Engineer: This site on a bacterial universal stress protein mixes greasy side chains with acids, bases and histidines, spread over helix, strand and loops. How does a small helical binder cover the nonpolar parts without burying polar groups that then lack a partner?

The target sequence is: MTKKILVAFDGSDHADRTLRRAAELAVAENAEMIILHAVVPHHLSDEEIAYAEERCGNEYRERMRHASRVRLPLEDMAEERPVRQYIEARDIFYRVLGEDILKRAETRAKELGVRTVKTELEFEHPAKAILDAARRKDVDMIVMGRKGHNRIAEFFLGSTAQHVIQHAERSVLMVA

The starting minibinder is: SRNRRFVRDFRRLMRELRRLNPRLARLIENFADIDEDDLRVVAWKNVHLIVEMALEQIKDPKIRRVLRKLKKLIEDFFGL

Folding the sequences together gives this model.
Amino acid sequence: MTKKILVAFDGSDHADRTLRRAAELAVAENAEMIILHAVVPHHLSDEEIAYAEERCGNEYRERMRHASRVRLPLEDMAEERPVRQYIEARDIFYRVLGEDILKRAETRAKELGVRTVKTELEFEHPAKAILDAARRKDVDMIVMGRKGHNRIAEFFLGSTAQHVIQHAERSVLMVA
Amino acid sequence: SRNRRFVRDFRRLMRELRRLNPRLARLIENFADIDEDDLRVVAWKNVHLIVEMALEQIKDPKIRRVLRKLKKLIEDFFGL
Repeated sequence: MTKKILVAFDGSDHADRTLRRAAELAVAENAEMIILHAVVPHHLSDEEIAYAEERCGNEYRERMRHASRVRLPLEDMAEERPVRQYIEARDIFYRVLGEDILKRAETRAKELGVRTVKTELEFEHPAKAILDAARRKDVDMIVMGRKGHNRIAEFFLGSTAQHVIQHAERSVLMVA
Repeated sequence: SRNRRFVRDFRRLMRELRRLNPRLARLIENFADIDEDDLRVVAWKNVHLIVEMALEQIKDPKIRRVLRKLKKLIEDFFGL
């Protein structure tokens, strides 16, 4: 009997199908749902900064009020402190965005009838984050999309899915 | 193991860098999180960032050669 379901959620349109299918199962089994978003932060582009300001607005600005750098000019590379300040600002960016993604997913899961929904945000490779969370939370089932970023062929598994299937040691449901 | 080879190669390059530019070597070492059992991509992506930014500033060809080797080592290992 399934009591706890981990849903890997990347915020894409395909992720909505994954969430809907997991919600159907969670409702049917009266299971707890844990929605996980995992991301590896990268160097911020001007487009990404603009997107976060548009989407997360006041919340992003509030958290960034004391963060010192969203850009790191070459002349400031002399010391550790400016580098840490830039990394902090980048991490705040990804935390604000990730929390927004998870808040929307949580709302969606509750609208679909799931009674107990929890969320987790991890700064880590998705496969590792999924496997670590599944073990730590002792979930009965992992639900994830069959295709992550690869849209070339519907028969091929994404690298995250392949790695999770290989190492999960628990049930994995792949959503097409 | 793959992890042990990475750490060995990283340390070799860092010994060379320490001889050429000890201040930059210390900066990189402050961000490196060496745990052969758990080489976390986030920590090493930060090291990668520092190496890239250093390549933008530093003109010395000997230092640049070591930095390019460090960059490639990290990229190859973590798939960056």

Analyst: It has to match the surface patch by patch, and the starting design has no reliably placed binding mode. All structures and effects discussed here come from a structural model, so they are plausible predictions that remain unverified.

Engineer: What does L24->W do in the binder's second helix?

Analyst: It is predicted to improve binding. The complex now takes a defined arrangement, with the tryptophan against target loop residues M77 and A78. Its broad ring probably offers that nonpolar stretch more surface than leucine can. This mutant becomes the incumbent, the best design so far, on which the next mutation is made.

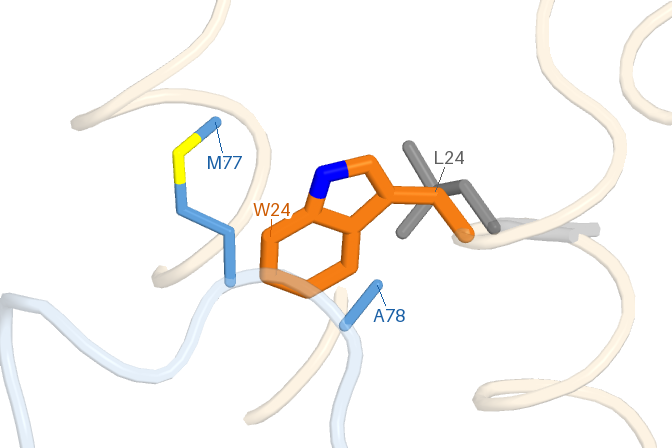
L24->W beside target M77 and A78, with the old side chain gray, the new one orange and target residues blue. Dashes in these pictures mark polar contacts in a single prediction; the text follows the consensus of the predictions, so the two can differ.

Engineer: And V42->S, in the third helix?

Analyst: That mutation is predicted to weaken binding. Valine rests against the target's F123, and with serine the binder's placement becomes uncertain. In this background the small hydrophobic contact may help hold it in position. The incumbent stays.

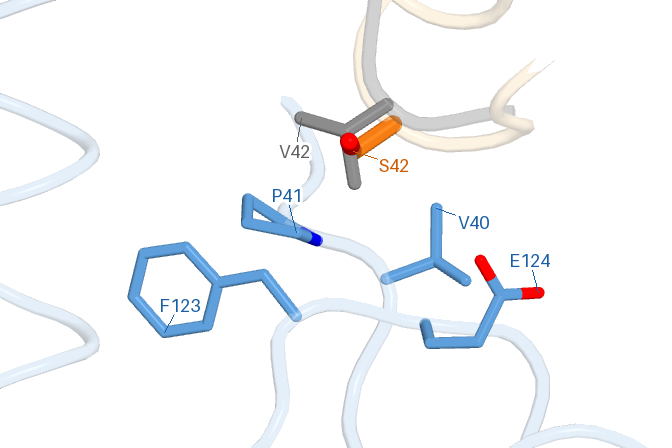
V42->S with target V40, P41, F123 and E124.

Engineer: How about F78->S in the fourth helix?

Analyst: It is predicted to impair binding severely. Binder F78 has a backbone hydrogen bond to target H125, and the mutant no longer docks convincingly. That bond alone does not explain the loss, since serine has the same backbone. The ring may support the binder's own fold, and it stays.

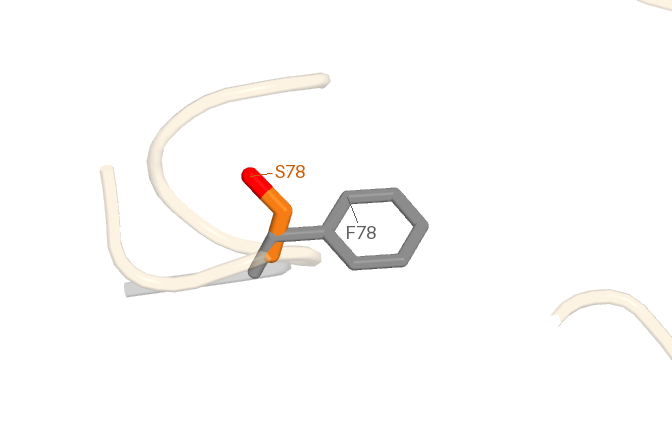
F78->S laid onto the earlier design's pose, with no target residue close enough to draw.

Engineer: What happens with K45->V in the third helix?

Analyst: This one is predicted to strengthen binding greatly. Lysine touches target V40 and H42, while valine keeps only V40, so added contact is not the explanation. A compact nonpolar group may simply sit more easily there than a long, charged chain that must shed water. The mutant is the new incumbent, carrying W24 and V45.

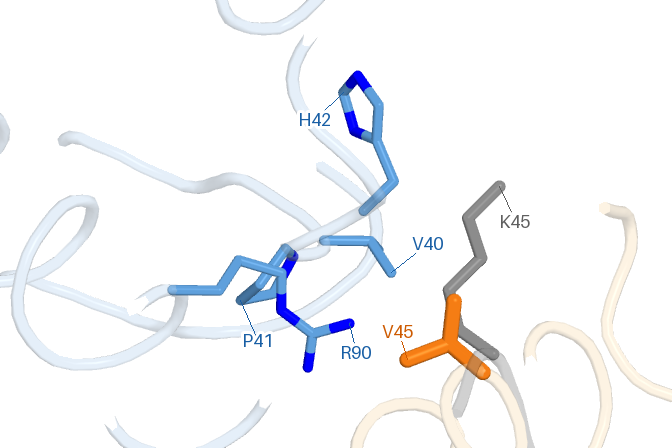
K45->V with target V40, P41, H42 and R90.

Engineer: Back in the second helix, what about N30->M?

Analyst: Binding is predicted to weaken. The asparagine lies against target E80 and hydrogen-bonds to it, with a further, backbone hydrogen bond to R84. Methionine still touches E80 but loses both bonds, which likely leaves the carboxylate covered without a polar partner. N30 remains.

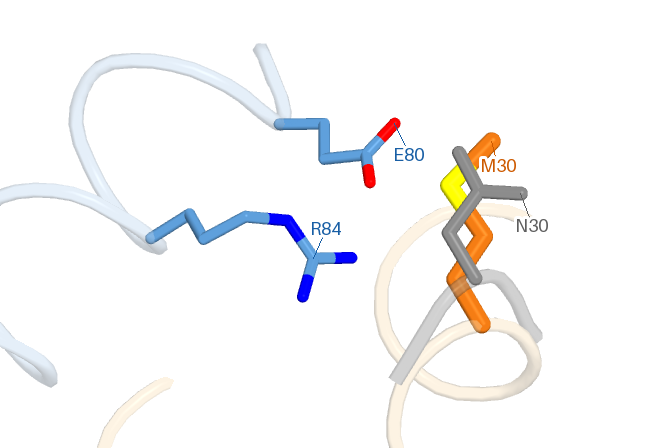
N30->M with target E80 and R84.

Engineer: And R23->L?

Analyst: It is predicted to impair binding. Arginine leans on target A78, whereas leucine only grazes it. The shorter chain seems to lack the reach, and it also gives up a positive charge beside an acidic loop. The incumbent keeps R23.

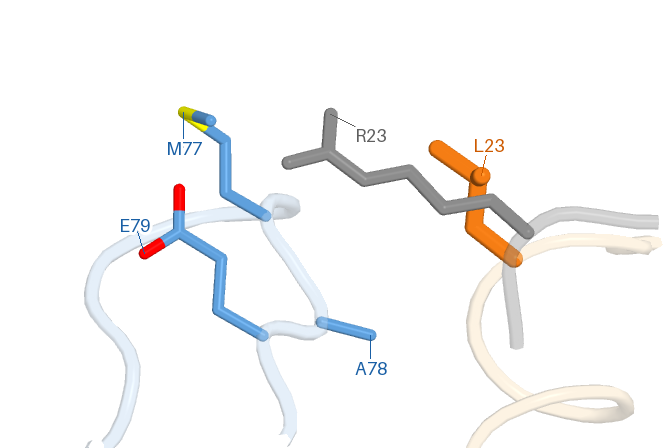
R23->L with target M77, A78 and E79.

Engineer: What if W24->L restores the original leucine, now that V45 is present?

Analyst: The reversal is predicted to weaken binding sharply. Leucine makes no consistent contact where tryptophan covers target M77 and A78. Binder R23 and L27 also lose A78, and M53 loses target V83, although Q57 gains a hydrogen bond to the backbone of target L74. The tryptophan appears to seat its neighbors too, so it stays.

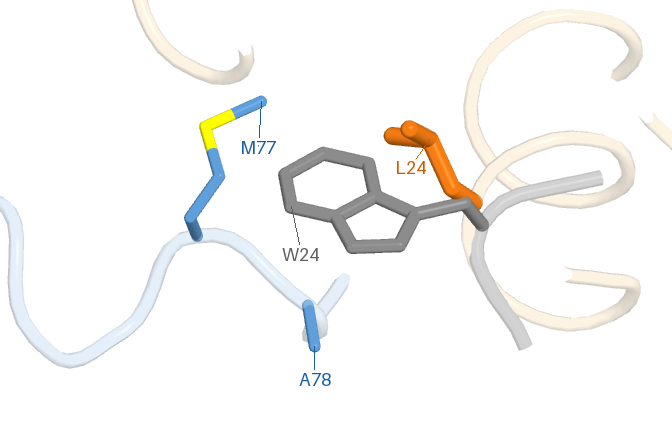
W24->L with target M77 and A78.

Engineer: How do N30->R, F31->Y and V42->S fare together?

Analyst: The trio is predicted to impair binding greatly. R30 forms a salt bridge with target E80 in place of the asparagine's hydrogen bonds. F31 spans target E80, V83, R84 and I87, but tyrosine retains only I87. S42 still meets target F123. The shrunken footprint at 31 is suggestive, but blame cannot be divided, and none of the three is kept.

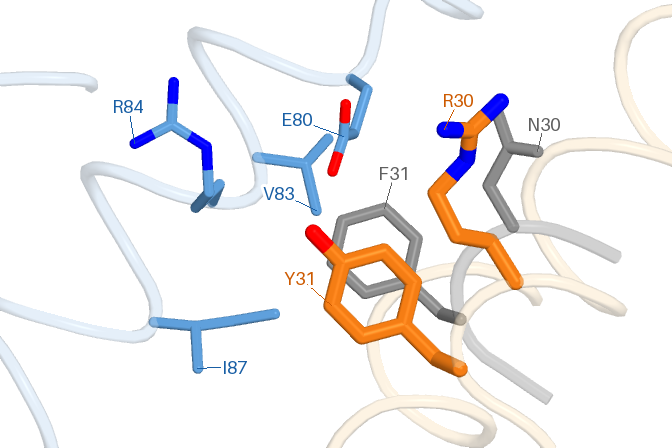
F31->Y and N30->R with target E80, V83, R84 and I87.

Engineer: What does N46->K do in the third helix?

Analyst: It is predicted to weaken binding substantially. Both residues touch target I87, but lysine trades a hydrogen bond with R90 for a salt bridge with D91. Binder L27, L49 and I50 even gain contacts. Perhaps a neutral amide suits the neighboring arginine better than another positive charge does, and an exposed salt bridge repays little. N46 stays.

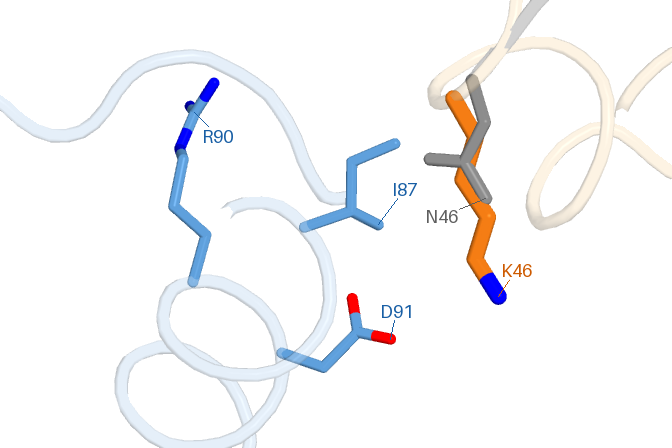
N46->K with target I87, R90 and D91.

Engineer: And V41->Y, in the same helix?

Analyst: This mutation is predicted to impair binding markedly. Tyrosine touches the same target residues as valine: V40, E124 and H125. Elsewhere, binder M53 loses target V83, and binder F78 loses its bond to H125. The bulky ring probably props the surfaces apart, so valine is retained.

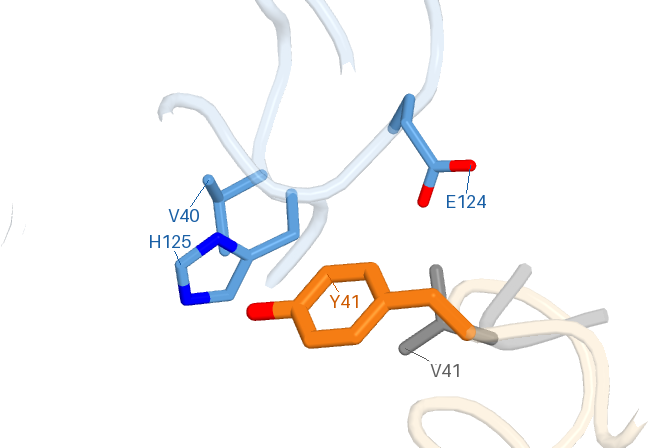
V41->Y with target V40, E124 and H125.

Engineer: What about combining R23->L, F31->R and Q57->F?

Analyst: Together they are predicted to weaken binding drastically. In the incumbent, R23 meets target A78, F31 lies along the target helix, and Q57 touches target M77. The mutant has no dependable docking arrangement. R23->L is already unfavorable alone, and a charge at 31 may add to the cost, but the shares are unknown. The incumbent stands.

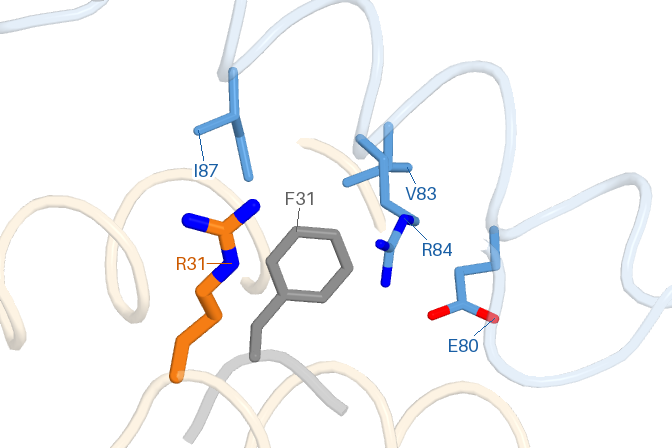
F31->R with target E80, V83, R84 and I87.

Engineer: And F31->E by itself?

Analyst: It is predicted to impair binding heavily. The contacts with target E80, V83, R84 and I87 give way to an unresolved binding mode. Glutamate could in principle pair with R84, but it would also bring a charge against two hydrophobic side chains and near E80. This single mutation points to the phenylalanine as an anchor, and it stays.

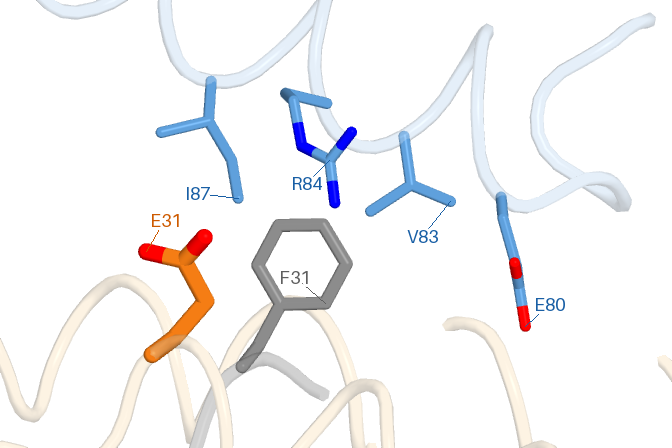
F31->E with target E80, V83, R84 and I87.

Engineer: How does L49->W turn out in the third helix?

Analyst: It is predicted to weaken binding. Leucine fits among target L72, Y86 and I87. Tryptophan keeps the last two, adds V83 and hydrogen-bonds to H43, but lets go of L72. Binder L27 gains V83, while binder M53 loses both L72 and V83. The larger ring seems to crowd out its neighbor, and L49 is kept.

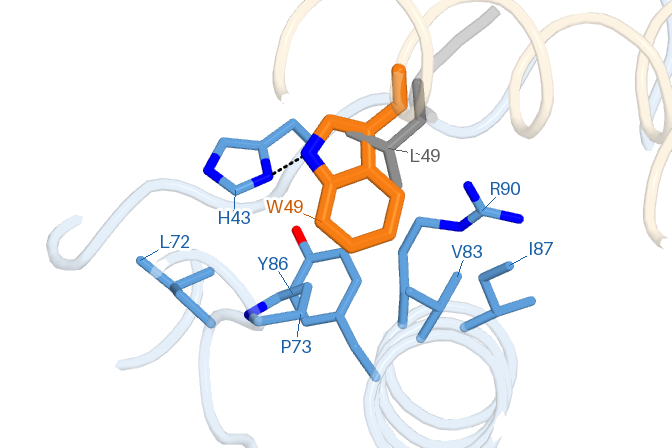
L49->W with target H43, L72, P73, V83, Y86, I87 and R90.

Engineer: What comes of E29->D, V42->S and Q57->S together?

Analyst: The combination is predicted to improve binding. Neither acid at 29 holds a lasting contact, S42 keeps target F123, and position 57 shifts from target M77 to E75. Binder R23 now hydrogen-bonds to the backbone of target A78 instead of resting on that residue, and M53 gains target P73, though binder E56 approaches the like-charged E75.

The fit along the loop may be better, but no single mutation can take the credit, and V42->S alone is unfavorable in an earlier background. All three enter the new incumbent.

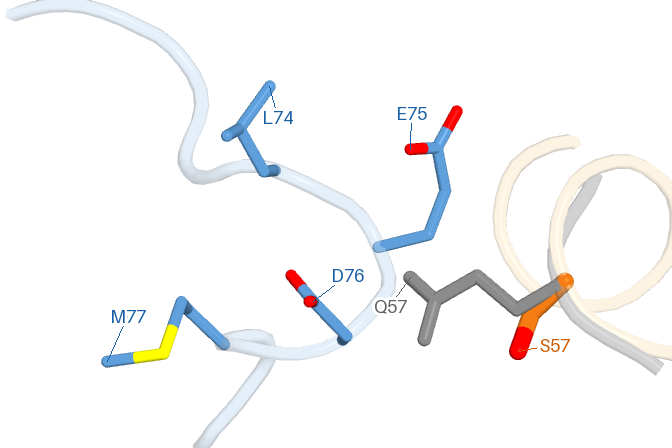
Q57->S with target L74, E75, D76 and M77.

Engineer: From there, what about F31->Q, I50->Y and S57->Y?

Analyst: This set is predicted to impair binding profoundly. F31 covers its patch of target helix, I50 touches target V83 and S57 meets target E75, but the mutant cannot be placed with confidence. Losing the phenylalanine while adding two large rings could disrupt the fit in several ways, which cannot be separated here. None is carried forward.

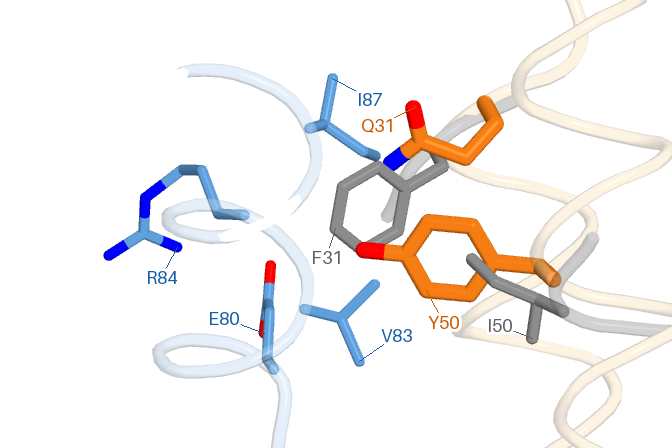
F31->Q and I50->Y with target E80, V83, R84 and I87.

Engineer: Does S42->F change anything?

Analyst: It is predicted to weaken binding considerably. Despite its size, phenylalanine only brushes target F123, which serine contacts. Binder R23 swaps its backbone bond for plain contact with target A78 and a salt bridge to E79. M53 loses target P73, and E56 moves off target E75. The ring may fit poorly and shift the whole binder, so serine stays.

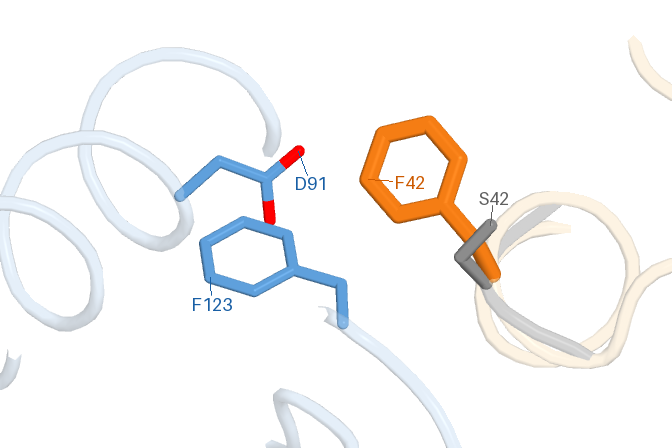
S42->F with target D91 and F123.

Engineer: And M53->Q in the third helix?

Analyst: The mutation is predicted to impair binding. Methionine lies against target L72 and P73. Glutamine keeps L72 and hydrogen-bonds to the backbone of L74, but loses P73. Binder R23 gains a salt bridge to target E79, yet R23 and N30 lose their backbone bonds to target A78 and R84. Nonpolar contact seems worth more here than the new hydrogen bond, and M53 remains.

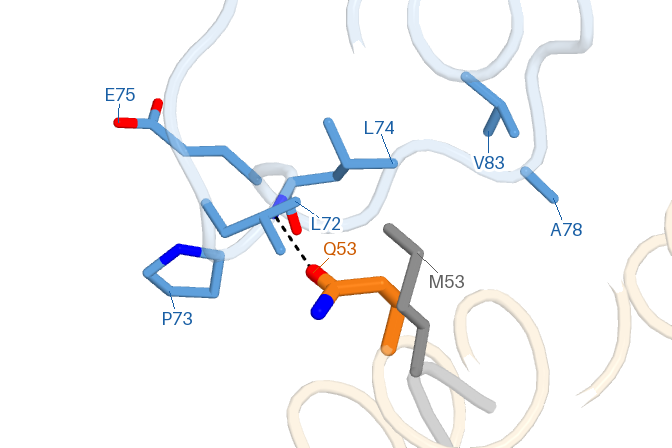
M53->Q with target L72, P73, L74, E75, A78 and V83.

Engineer: Which design comes out best overall?

Analyst: It is the incumbent carrying L24->W, E29->D, V42->S, K45->V and Q57->S. It has a confidently modelled interface and is predicted to bind far more strongly than the start.

Its sequence is: SRNRRFVRDFRRLMRELRRLNPRWARLIDNFADIDEDDLRVSAWVNVHLIVEMALESIKDPKIRRVLRKLKKLIEDFFGL

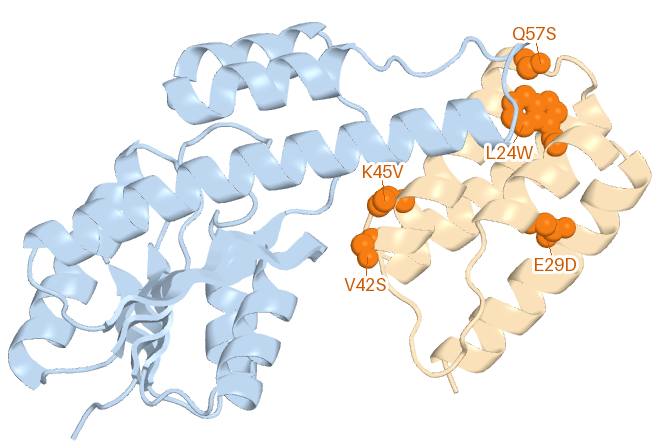
The final complex, with the target pale blue, the binder pale orange and side chains that differ from the start as orange spheres.

Engineer: So what does this target want from a binder?

Analyst: The predictions favor nonpolar side chains sized to each patch. Binder F31 covers the target helix around V83 and I87, W24 meets the loop at target A78, and L49 and M53 gather around target L72. Compact residues suit binder positions 41, 42 and 45, with valine preferred to lysine at 45. Binder F78 is worth keeping, possibly for the fold.

Among polar groups, they favor neutral asparagines at binder 30 and 46, hydrogen-bonding to target E80 and R90, and a long arginine at 23 reaching target A78. They argue against an acid at 31, lysine at 46, glutamine at 53, and large rings at 41, 42 or 49. A new salt bridge or hydrogen bond is a poor trade when it displaces contacts that already fit.